Scientist: The target is a glutaredoxin family protein from Bacillus: MLVVLYSDDNCFYCQKQKEWFDAQNVEFDERDISKEKNLKEVQQLGAIGVPFTVIYKEYETIKISGLNYKKLKKHLGLV

The starting antibody Fv, numbered sequentially along each chain, is: VH: QVQLQQSGAEVKKPGSSVKVSCKASGGSFREDGISWVRQAPGQGLEWMGGILPLDDSANYAQKFQGRVTITADESTSTAYMELSSLRSEDTAVYYCAQFDLDILTLSYWGKGTLVTVSS VL: SYVLTQPPSASGTPGQRVAISCSGSNSVRTLNPHHWYQQLPGAAPKLLIYSNSDRASGVPDRFSGSNSGTSASLAISRLQSEDEADYYCAAYDFTGDNYVFGGGTKVTVL

In silico complex, binder last:
């Protein structure tokens, strides 16, 4: 399972998302959208804003906008 | 649906402080944010800041940094906005609104609290 | 700092279509969804359109939103007298950590 966070360093809600992942002991790959490659990637995924989380599982890909902690807990197997 | 009940109108003198309350019902207080927006007479909307009740973290518009304090009390589902060193220019209607964390927008609004600053 | 610019006024007669522009000061921002609020005279603002084009609950389909990069537009088709209000665009400026409103557009129904 791979967790990818698309973010920007100046974004308050992106910082809150990173803190939440750390508090839950969730490892994630951070992709800064100030870099053109990452911006193009997140747009191709259909995102309209940040923070934007992608969870790659064996047979499915889960896309989560904003700070949807309920959906994040569900797909990360957390309580 | 979420309902936001704000405290009543206040008349304040320059140099004093005001604390406006915003009680949420019909939703999950912990899972969303509360923002504060003001509107001076005949003027547009101005975002002041917001709070995430989950961890009590607040963010503020630069203009209000140092004068505004936003807090939350999860046990009463109430957010507070305190504005210090009041000036006549602070005369406005102060709104609280639910900040939807999924889409980062202001989904439900209180009715507003008129704060008048006069000598 | 990020600024959203709206025309100060717009008008139409009943049945006409009125469009309100909202232009961002940073043309390279393509992940800045725009939201629209309606404020009827004497009332609190109400969410009208979110995430560029989605209607809030109870909003009639004669209200539509669109976005092309840093520019957004609200259209009111089949204009009615109850549409006379102030309309604000808004966006979260994630680089400046600020929720920004446009200056507002007063729509008058003639």
């Amino acid at each position: 399972m791979l967790v990818v966070l698309y973010s920007d360093d100046n974004c308050f809600y992106c910082q809150k998302q990173k803190e939440w992942f750390d508090a839950q002991n969730v490892e994630f790959d951070e992709r800064d959208i100030s870099k053109e490659k990452n911006l193009k990637e997140v747009q191709q995924l259909g995102a309209i804003g940040v923070p934007f989380t992608v969870i790659y599982k064996e047979y499915e890909t889960i896309k989560i906008s904003g700070l949807n902690y309920k959906k994040l807990k569900k797909h990360l197997g957390l309580v | 649906q979420v309902q936001l009940q704000q405290s009543g109108a206040e008349v304040k003198k320059p140099g004093s402080s005001v604390k406006v309350s915003c009680k949420a019902s019909g939703g999950s207080f912990r899972e969303d944010g509360i923002s504060w927006v003001r509107q001076a007479p005949g003027q547009g909307l101005e975002w002041m800041g917001g709070i995430l009740p989950l961890d009590d973290s607040a963010n503020y518009a630069q203009k209000f940094q140092g004068r505004v304090t936003i807090t939350a009390d999860e046990s009463t589902s109430t957010a507070y906005m305190e504005l210090s060193s009041l000036r006549s220019e602070d005369t406005a209607v102060y709104y609280c609104a639910q900040f939807d964390l999924d889409i980062l927008t202001l989904s439900y609004w209180g009715k507003g609290t008129l704060v008048t600053v006069s000598s | 700092s990020y600024v959203l610019t709206q025309p100060p006024s717009a008008s139409g007669t009943p049945g006409q279509r009125v469009a309100i522009s909202c232009s961002g000061s940073n043309s390279v921002r393509t992940l800045n969804p725009h939201h629209w609020y309606q404020q009827l005279p004497g009332a609190a603002p109400k969410l009208l359109i979110y995430s560029n084009s989605d209607r809030a609950s109870g909003v009639p389909d004669r209200f539509s939103g669109s976005n092309s990069g840093t520019s957004a537009s609200l259209a009111i088709s089949r204009l009615q007298s109850e549409d006379e209000a102030d309309y604000y665009c808004a966006a979260y400026d994630f680089t400046g950590d600020n929720y920004v409103f446009g200056g507002g557009t007063k729509v008058t129904v003639l």

Colleague: All structures and binding effects here are computed estimates that would need confirming by experiment.

Scientist: How would you categorise heavy-chain S to N at position 57 with heavy-chain L to Q at position 104?

Colleague: Strongly affinity-reducing, by prediction. In the starting design, S57 in CDR-H2 lies against target F12 and hydrogen-bonds to K16, while L104 in CDR-H3 packs on target Y13. The mutant has no reliable pose. Polar glutamine may suit that aromatic ring poorly, but either mutation could be responsible.

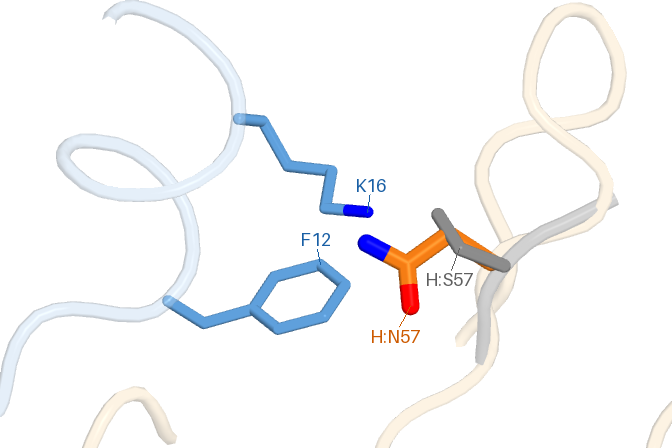
Heavy-chain S to N at position 57, overlaid on the earlier pose near target F12 and K16, with the old side chain gray, the new one orange and target residues blue. Throughout, dashed lines are the polar contacts of just the one model drawn; a bond that most other predictions lack is treated as absent in the text.

Scientist: What happens with heavy-chain D to Y at position 55 and light-chain L to Q at position 31?

Colleague: Predicted affinity falls sharply, and the binder cannot be placed with confidence. D55 forms a salt bridge with target K16, and L31 in CDR-L1 covers target L39, I48 and G49. The mutant gives up both a charge pair and a hydrophobic contact.

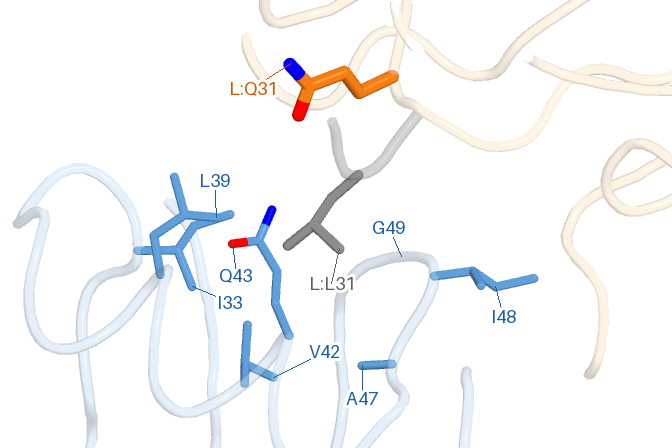
Light-chain L to Q at position 31, overlaid on the earlier pose near target L39, I48 and G49.

Scientist: Would you keep heavy-chain A to F at position 58 with light-chain Y to F at position 92?

Colleague: Drop it; modelled binding suffers badly. A58 only grazes target F12. Y92 in CDR-L3 packs on target Y13 and hydrogen-bonds to the F12 backbone. Added bulk at 58 or the missing hydroxyl at 92 might matter, but no dependable pose emerges to distinguish them.

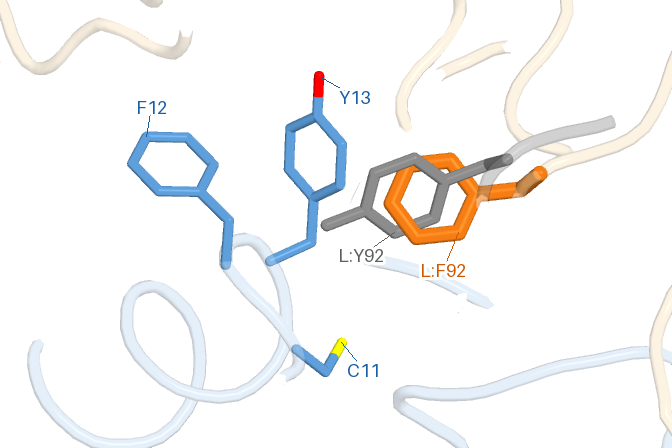
Light-chain Y to F at position 92, with target C11, F12 and Y13.

Scientist: Is heavy-chain N to M at position 59 with heavy-chain L to Y at position 101 worth synthesizing?

Colleague: No, it is predicted to bind far worse, with an uncertain pose. N59 rests on target F12. L101 packs against target Y13 and L67 and shares a backbone hydrogen bond with L67. Tyrosine may be too large there.

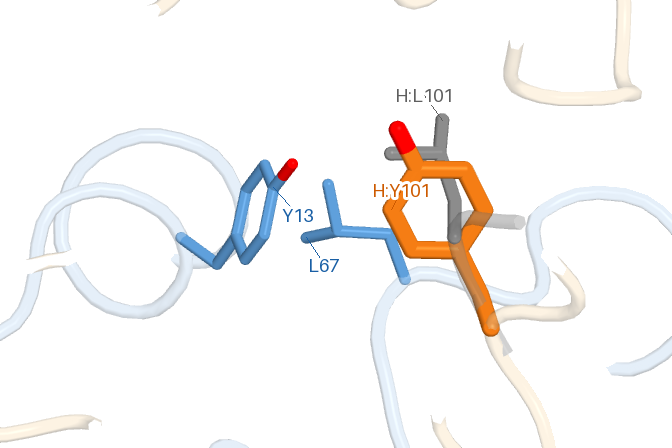
Heavy-chain L to Y at position 101, with target Y13 and L67.

Scientist: How would you classify heavy-chain D to E at position 102, with light-chain D to N at position 97 and Y to F at position 99?

Colleague: Affinity-enhancing, by prediction, so this becomes the current lead. E102 keeps the hydrogen bond to target N68, though not the packing. N97 still rests on target F12 and adds hydrogen bonds to the N10 and F12 backbone. Light-chain 99 has no stable contact before or after.

Elsewhere, heavy-chain L52 gains contact with target Y13, while light-chain Y92 and F94 lose their hydrogen bonds to the F12 and C11 backbone. Asparagine can donate hydrogen bonds where aspartate normally only accepts, which may help, but its effect isn't isolated.

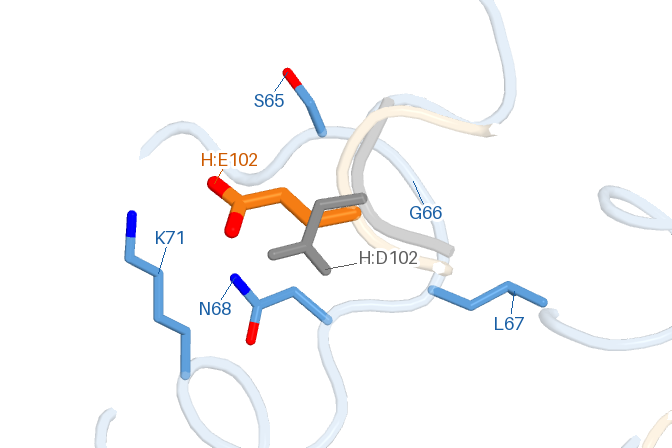
Heavy-chain D to E at position 102, with target S65, L67 and N68.

Scientist: What does predicted affinity do with heavy-chain L to K at position 104, plus light-chain L to Y at position 31 and S to F at position 51?

Colleague: It is expected to plunge, and no trustworthy pose remains. Lysine puts a charge where L104 meets target Y13. L31 lies on target L39, Q43, I48 and G49, while S51 just brushes I48. New rings at those positions could add crowding or misplaced polarity.

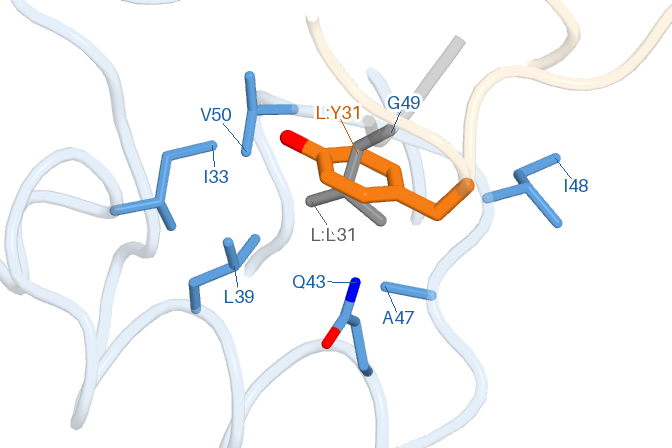
Light-chain L to Y at position 31, with target L39, Q43, I48 and G49.

Scientist: Keep or drop heavy-chain L to Y at position 52 with heavy-chain L to D at position 104?

Colleague: Drop it; predicted binding is much weaker, with the pose unresolved. L52 nestles against target F12, Y13 and K16, where tyrosine may not fit. Glutamine, lysine and aspartate at 104 all accompany large losses, suggesting that Y13 prefers a nonpolar neighbour there, though none is tested alone.

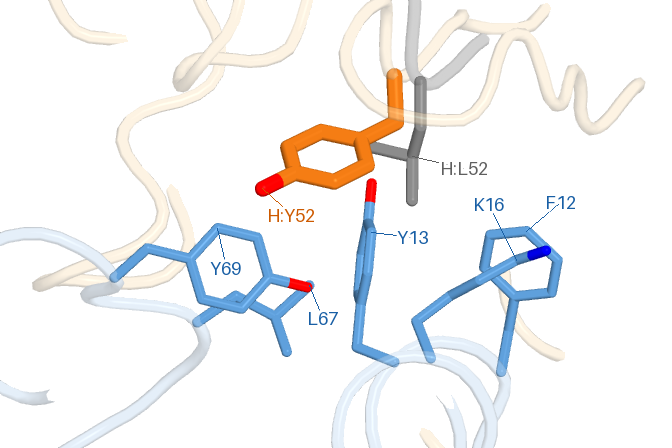
Heavy-chain L to Y at position 52, with target F12, Y13 and K16.

Scientist: If my goal is higher predicted affinity, should I make heavy-chain F to H at position 99 with light-chain N to F at position 52?

Colleague: No, it is predicted to bind worse. Histidine keeps phenylalanine's packing on target Y13 and adds a hydrogen bond to it, while light-chain 52 loses its faint contact with target I48. The contacts don't clearly explain the decline, though burying a more polar ring could cost more than the bond returns.

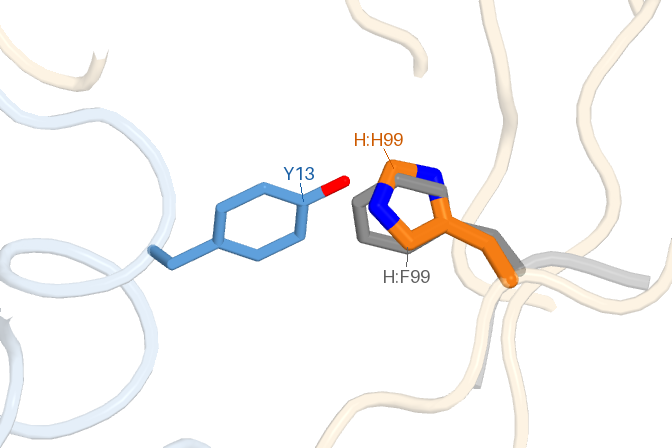
Heavy-chain F to H at position 99, with target Y13.

Scientist: Which category fits heavy-chain N to M at position 59 and E to L at position 102, with light-chain L to I at position 31?

Colleague: Roughly affinity-neutral in the model, so the current lead stays. M59 reaches target Y13 as well as F12. L102 trades the hydrogen bond to target N68 for packing. I31 keeps target L39, I48 and G49 but loses Q43. Methionine being tolerated here makes tyrosine at 101 the likelier cause of the earlier loss.

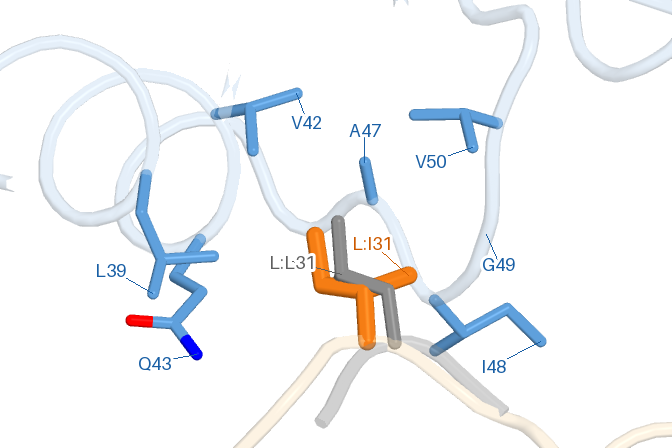
Light-chain L to I at position 31, with target L39, Q43, I48 and G49.

Scientist: How does modelled affinity respond to heavy-chain D to E at position 55 and N to L at position 59, with light-chain Y to W at position 92?

Colleague: Predicted affinity holds about steady, leaving the current lead in place. E55 swaps the salt bridge with target K16 for a hydrogen bond to Y69, and remains near the like-charged target E19. L59 still packs on target F12, and W92 on Y13. That salt bridge looks replaceable, at least in this combination.

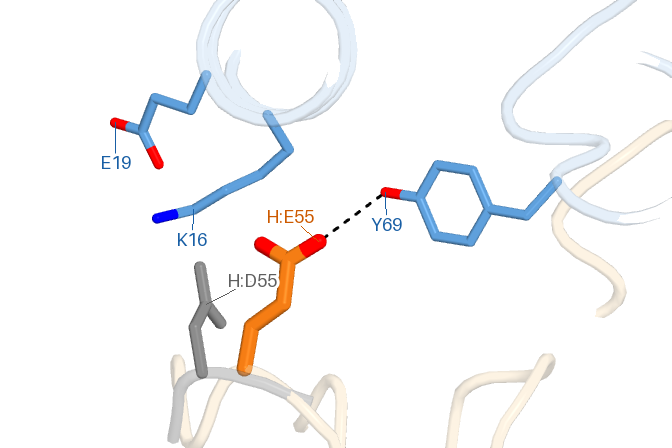
Heavy-chain D to E at position 55, with target K16, E19 and Y69.

Scientist: Would you retain heavy-chain L to N at position 101 with light-chain P to E at position 33?

Colleague: Drop it; computed binding deteriorates severely, and there is no credible pose. L101 contacts target Y13 and L67, and P33 contacts target I48. Both mutations put polar groups against largely hydrophobic surfaces. With tyrosine also faring badly, position 101 may need leucine's size as well as its nonpolar character.

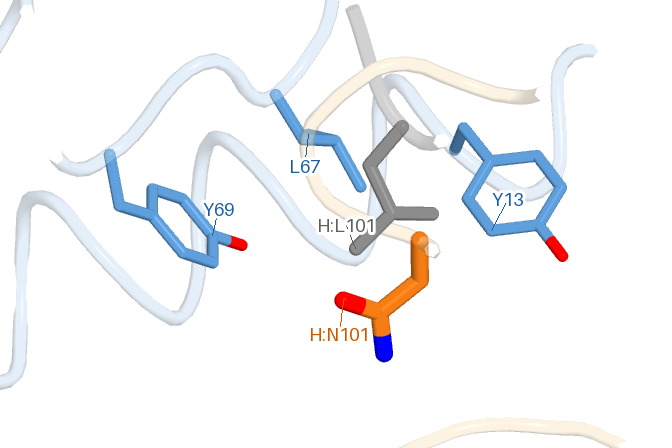
Heavy-chain L to N at position 101, with target Y13, L67 and Y69.

Scientist: Is light-chain N to I at position 32 with light-chain P to A at position 33 worth making?

Colleague: Yes, likely worth it; predicted binding improves, and it becomes the current lead. Position 32 only skims target I48 either way. A33 keeps the packing on I48 and gains a backbone hydrogen bond with it. Alanine has the backbone NH that proline lacks, a plausible explanation, although I32 may contribute.

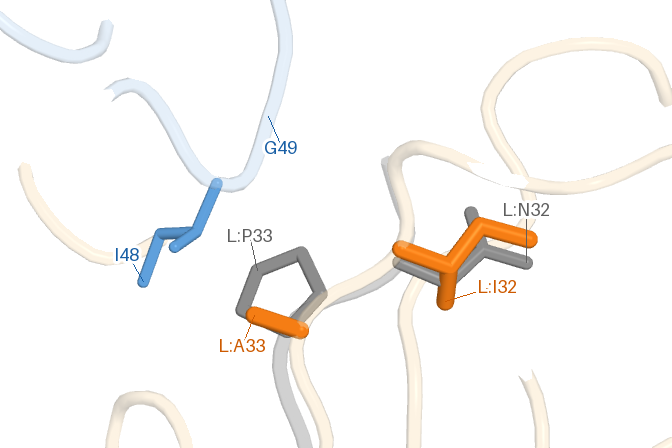
Light-chain N to I at position 32 and P to A at position 33, with target I48 and G49.

Scientist: How would you categorise light-chain A to M at position 33 with light-chain N to K at position 52?

Colleague: Affinity-reducing, according to the prediction. M33 still packs on target I48, but the backbone hydrogen bond disappears, and K52 loses asparagine's marginal contact with I48. A backbone NH alone seems insufficient: position 33 may also need to be small, which would fit the glutamate result. Both mutants replacing light-chain N52 lose ground, so that position could matter too.

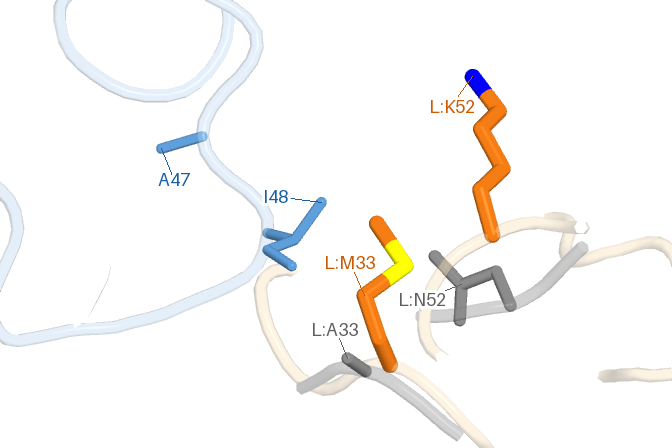
Light-chain A to M at position 33 and N to K at position 52, with target A47 and I48.

Scientist: What happens with heavy-chain F to I at position 99, plus light-chain L to F at position 31 and F to Y at position 94?

Colleague: Modelled affinity is essentially unchanged, so the current lead stands. I99 nearly loses touch with target Y13. F31 keeps leucine's contacts with target L39, V42, A47, I48 and G49, and adds I33 and Q43. Y94 packs on target D8, C11, I33 and V50, as F94 does. Heavy-chain E102 also gains target S65, and light-chain F99 gains Y13. Gains and losses may cancel. A ring evidently can fit at 31, so size alone is unlikely to explain the tyrosine mutant there.

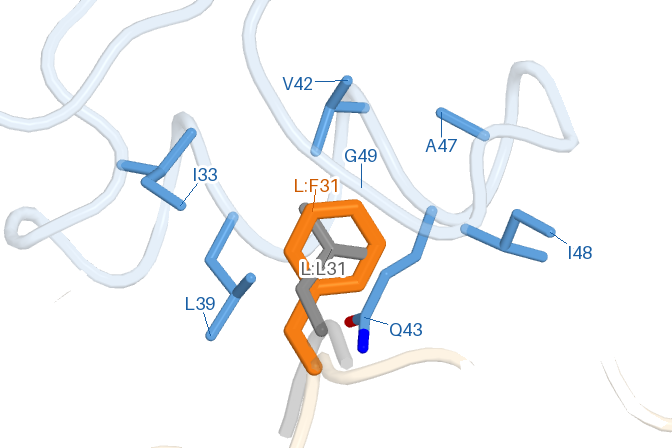
Light-chain L to F at position 31, with target I33, L39, V42, Q43 and I48.

Scientist: Keep or drop heavy-chain E to Q at position 31 with heavy-chain L to Q at position 52?

Colleague: Drop it; binding is predicted to suffer. In the current lead, E31 in CDR-H1 forms a salt bridge with target K70, which neutral glutamine cannot replace. Q52 retains target Y13 but loses F12 and K16, and heavy-chain S57 loses its hydrogen bond to K16. Either mutation could account for the decline.

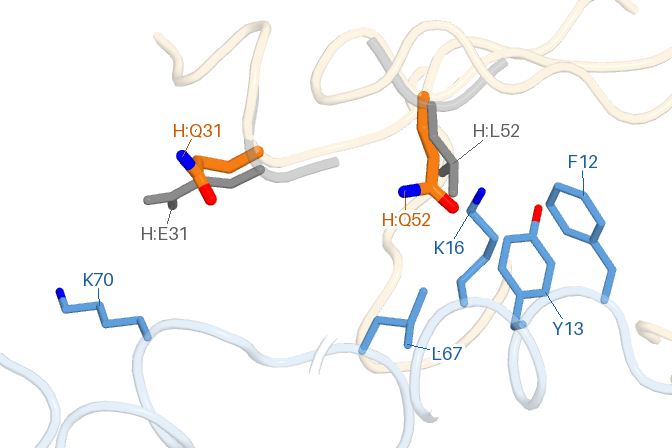
Heavy-chain E to Q at position 31 and L to Q at position 52, with target F12, Y13, K16 and K70.

Scientist: Which design is best overall?

Colleague: The one carrying heavy-chain D to E at position 102, and light-chain N to I at position 32, P to A at position 33, D to N at position 97 and Y to F at position 99. It is predicted to bind far better than the start, with a confidently modelled interface: VH: QVQLQQSGAEVKKPGSSVKVSCKASGGSFREDGISWVRQAPGQGLEWMGGILPLDDSANYAQKFQGRVTITADESTSTAYMELSSLRSEDTAVYYCAQFDLEILTLSYWGKGTLVTVSS VL: SYVLTQPPSASGTPGQRVAISCSGSNSVRTLIAHHWYQQLPGAAPKLLIYSNSDRASGVPDRFSGSNSGTSASLAISRLQSEDEADYYCAAYDFTGNNFVFGGGTKVTVL

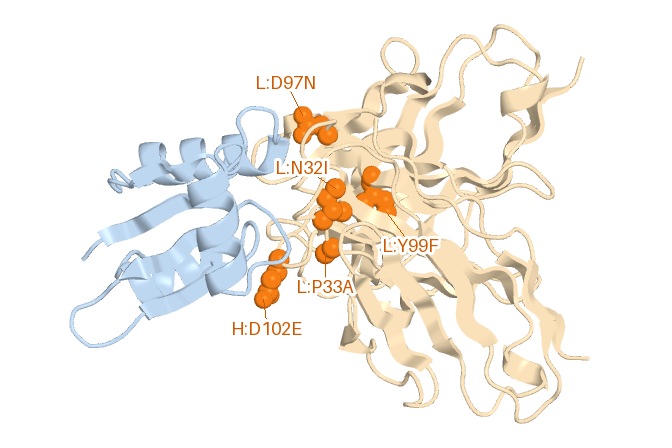
The final complex, with the target pale blue, the binder pale orange and side chains that differ from the start as orange spheres.

Scientist: What does this target want from a binder?

Colleague: The predictions favor nonpolar cover for target F12, Y13 and L67: leucines at heavy-chain 52, 101 and 104, with aromatic rings at heavy-chain 99 and light-chain 92. Light-chain 31 suits leucine, isoleucine or phenylalanine against target L39, I48 and G49, and light-chain 94 suits a ring near target C11 and V50.

Around these, they favor a small light-chain 33 and an asparagine at light-chain 97, both hydrogen-bonding to the target backbone, and acids at heavy-chain 31 and 55 near target K70 and K16. Heavy-chain 59 and 102 look more permissive.

Since every mutant combines mutations, these preferences are inferences. They argue against polar or charged replacements for the interface leucines, tyrosine included, against long side chains at light-chain 33, and against assuming that extra contacts raise predicted affinity.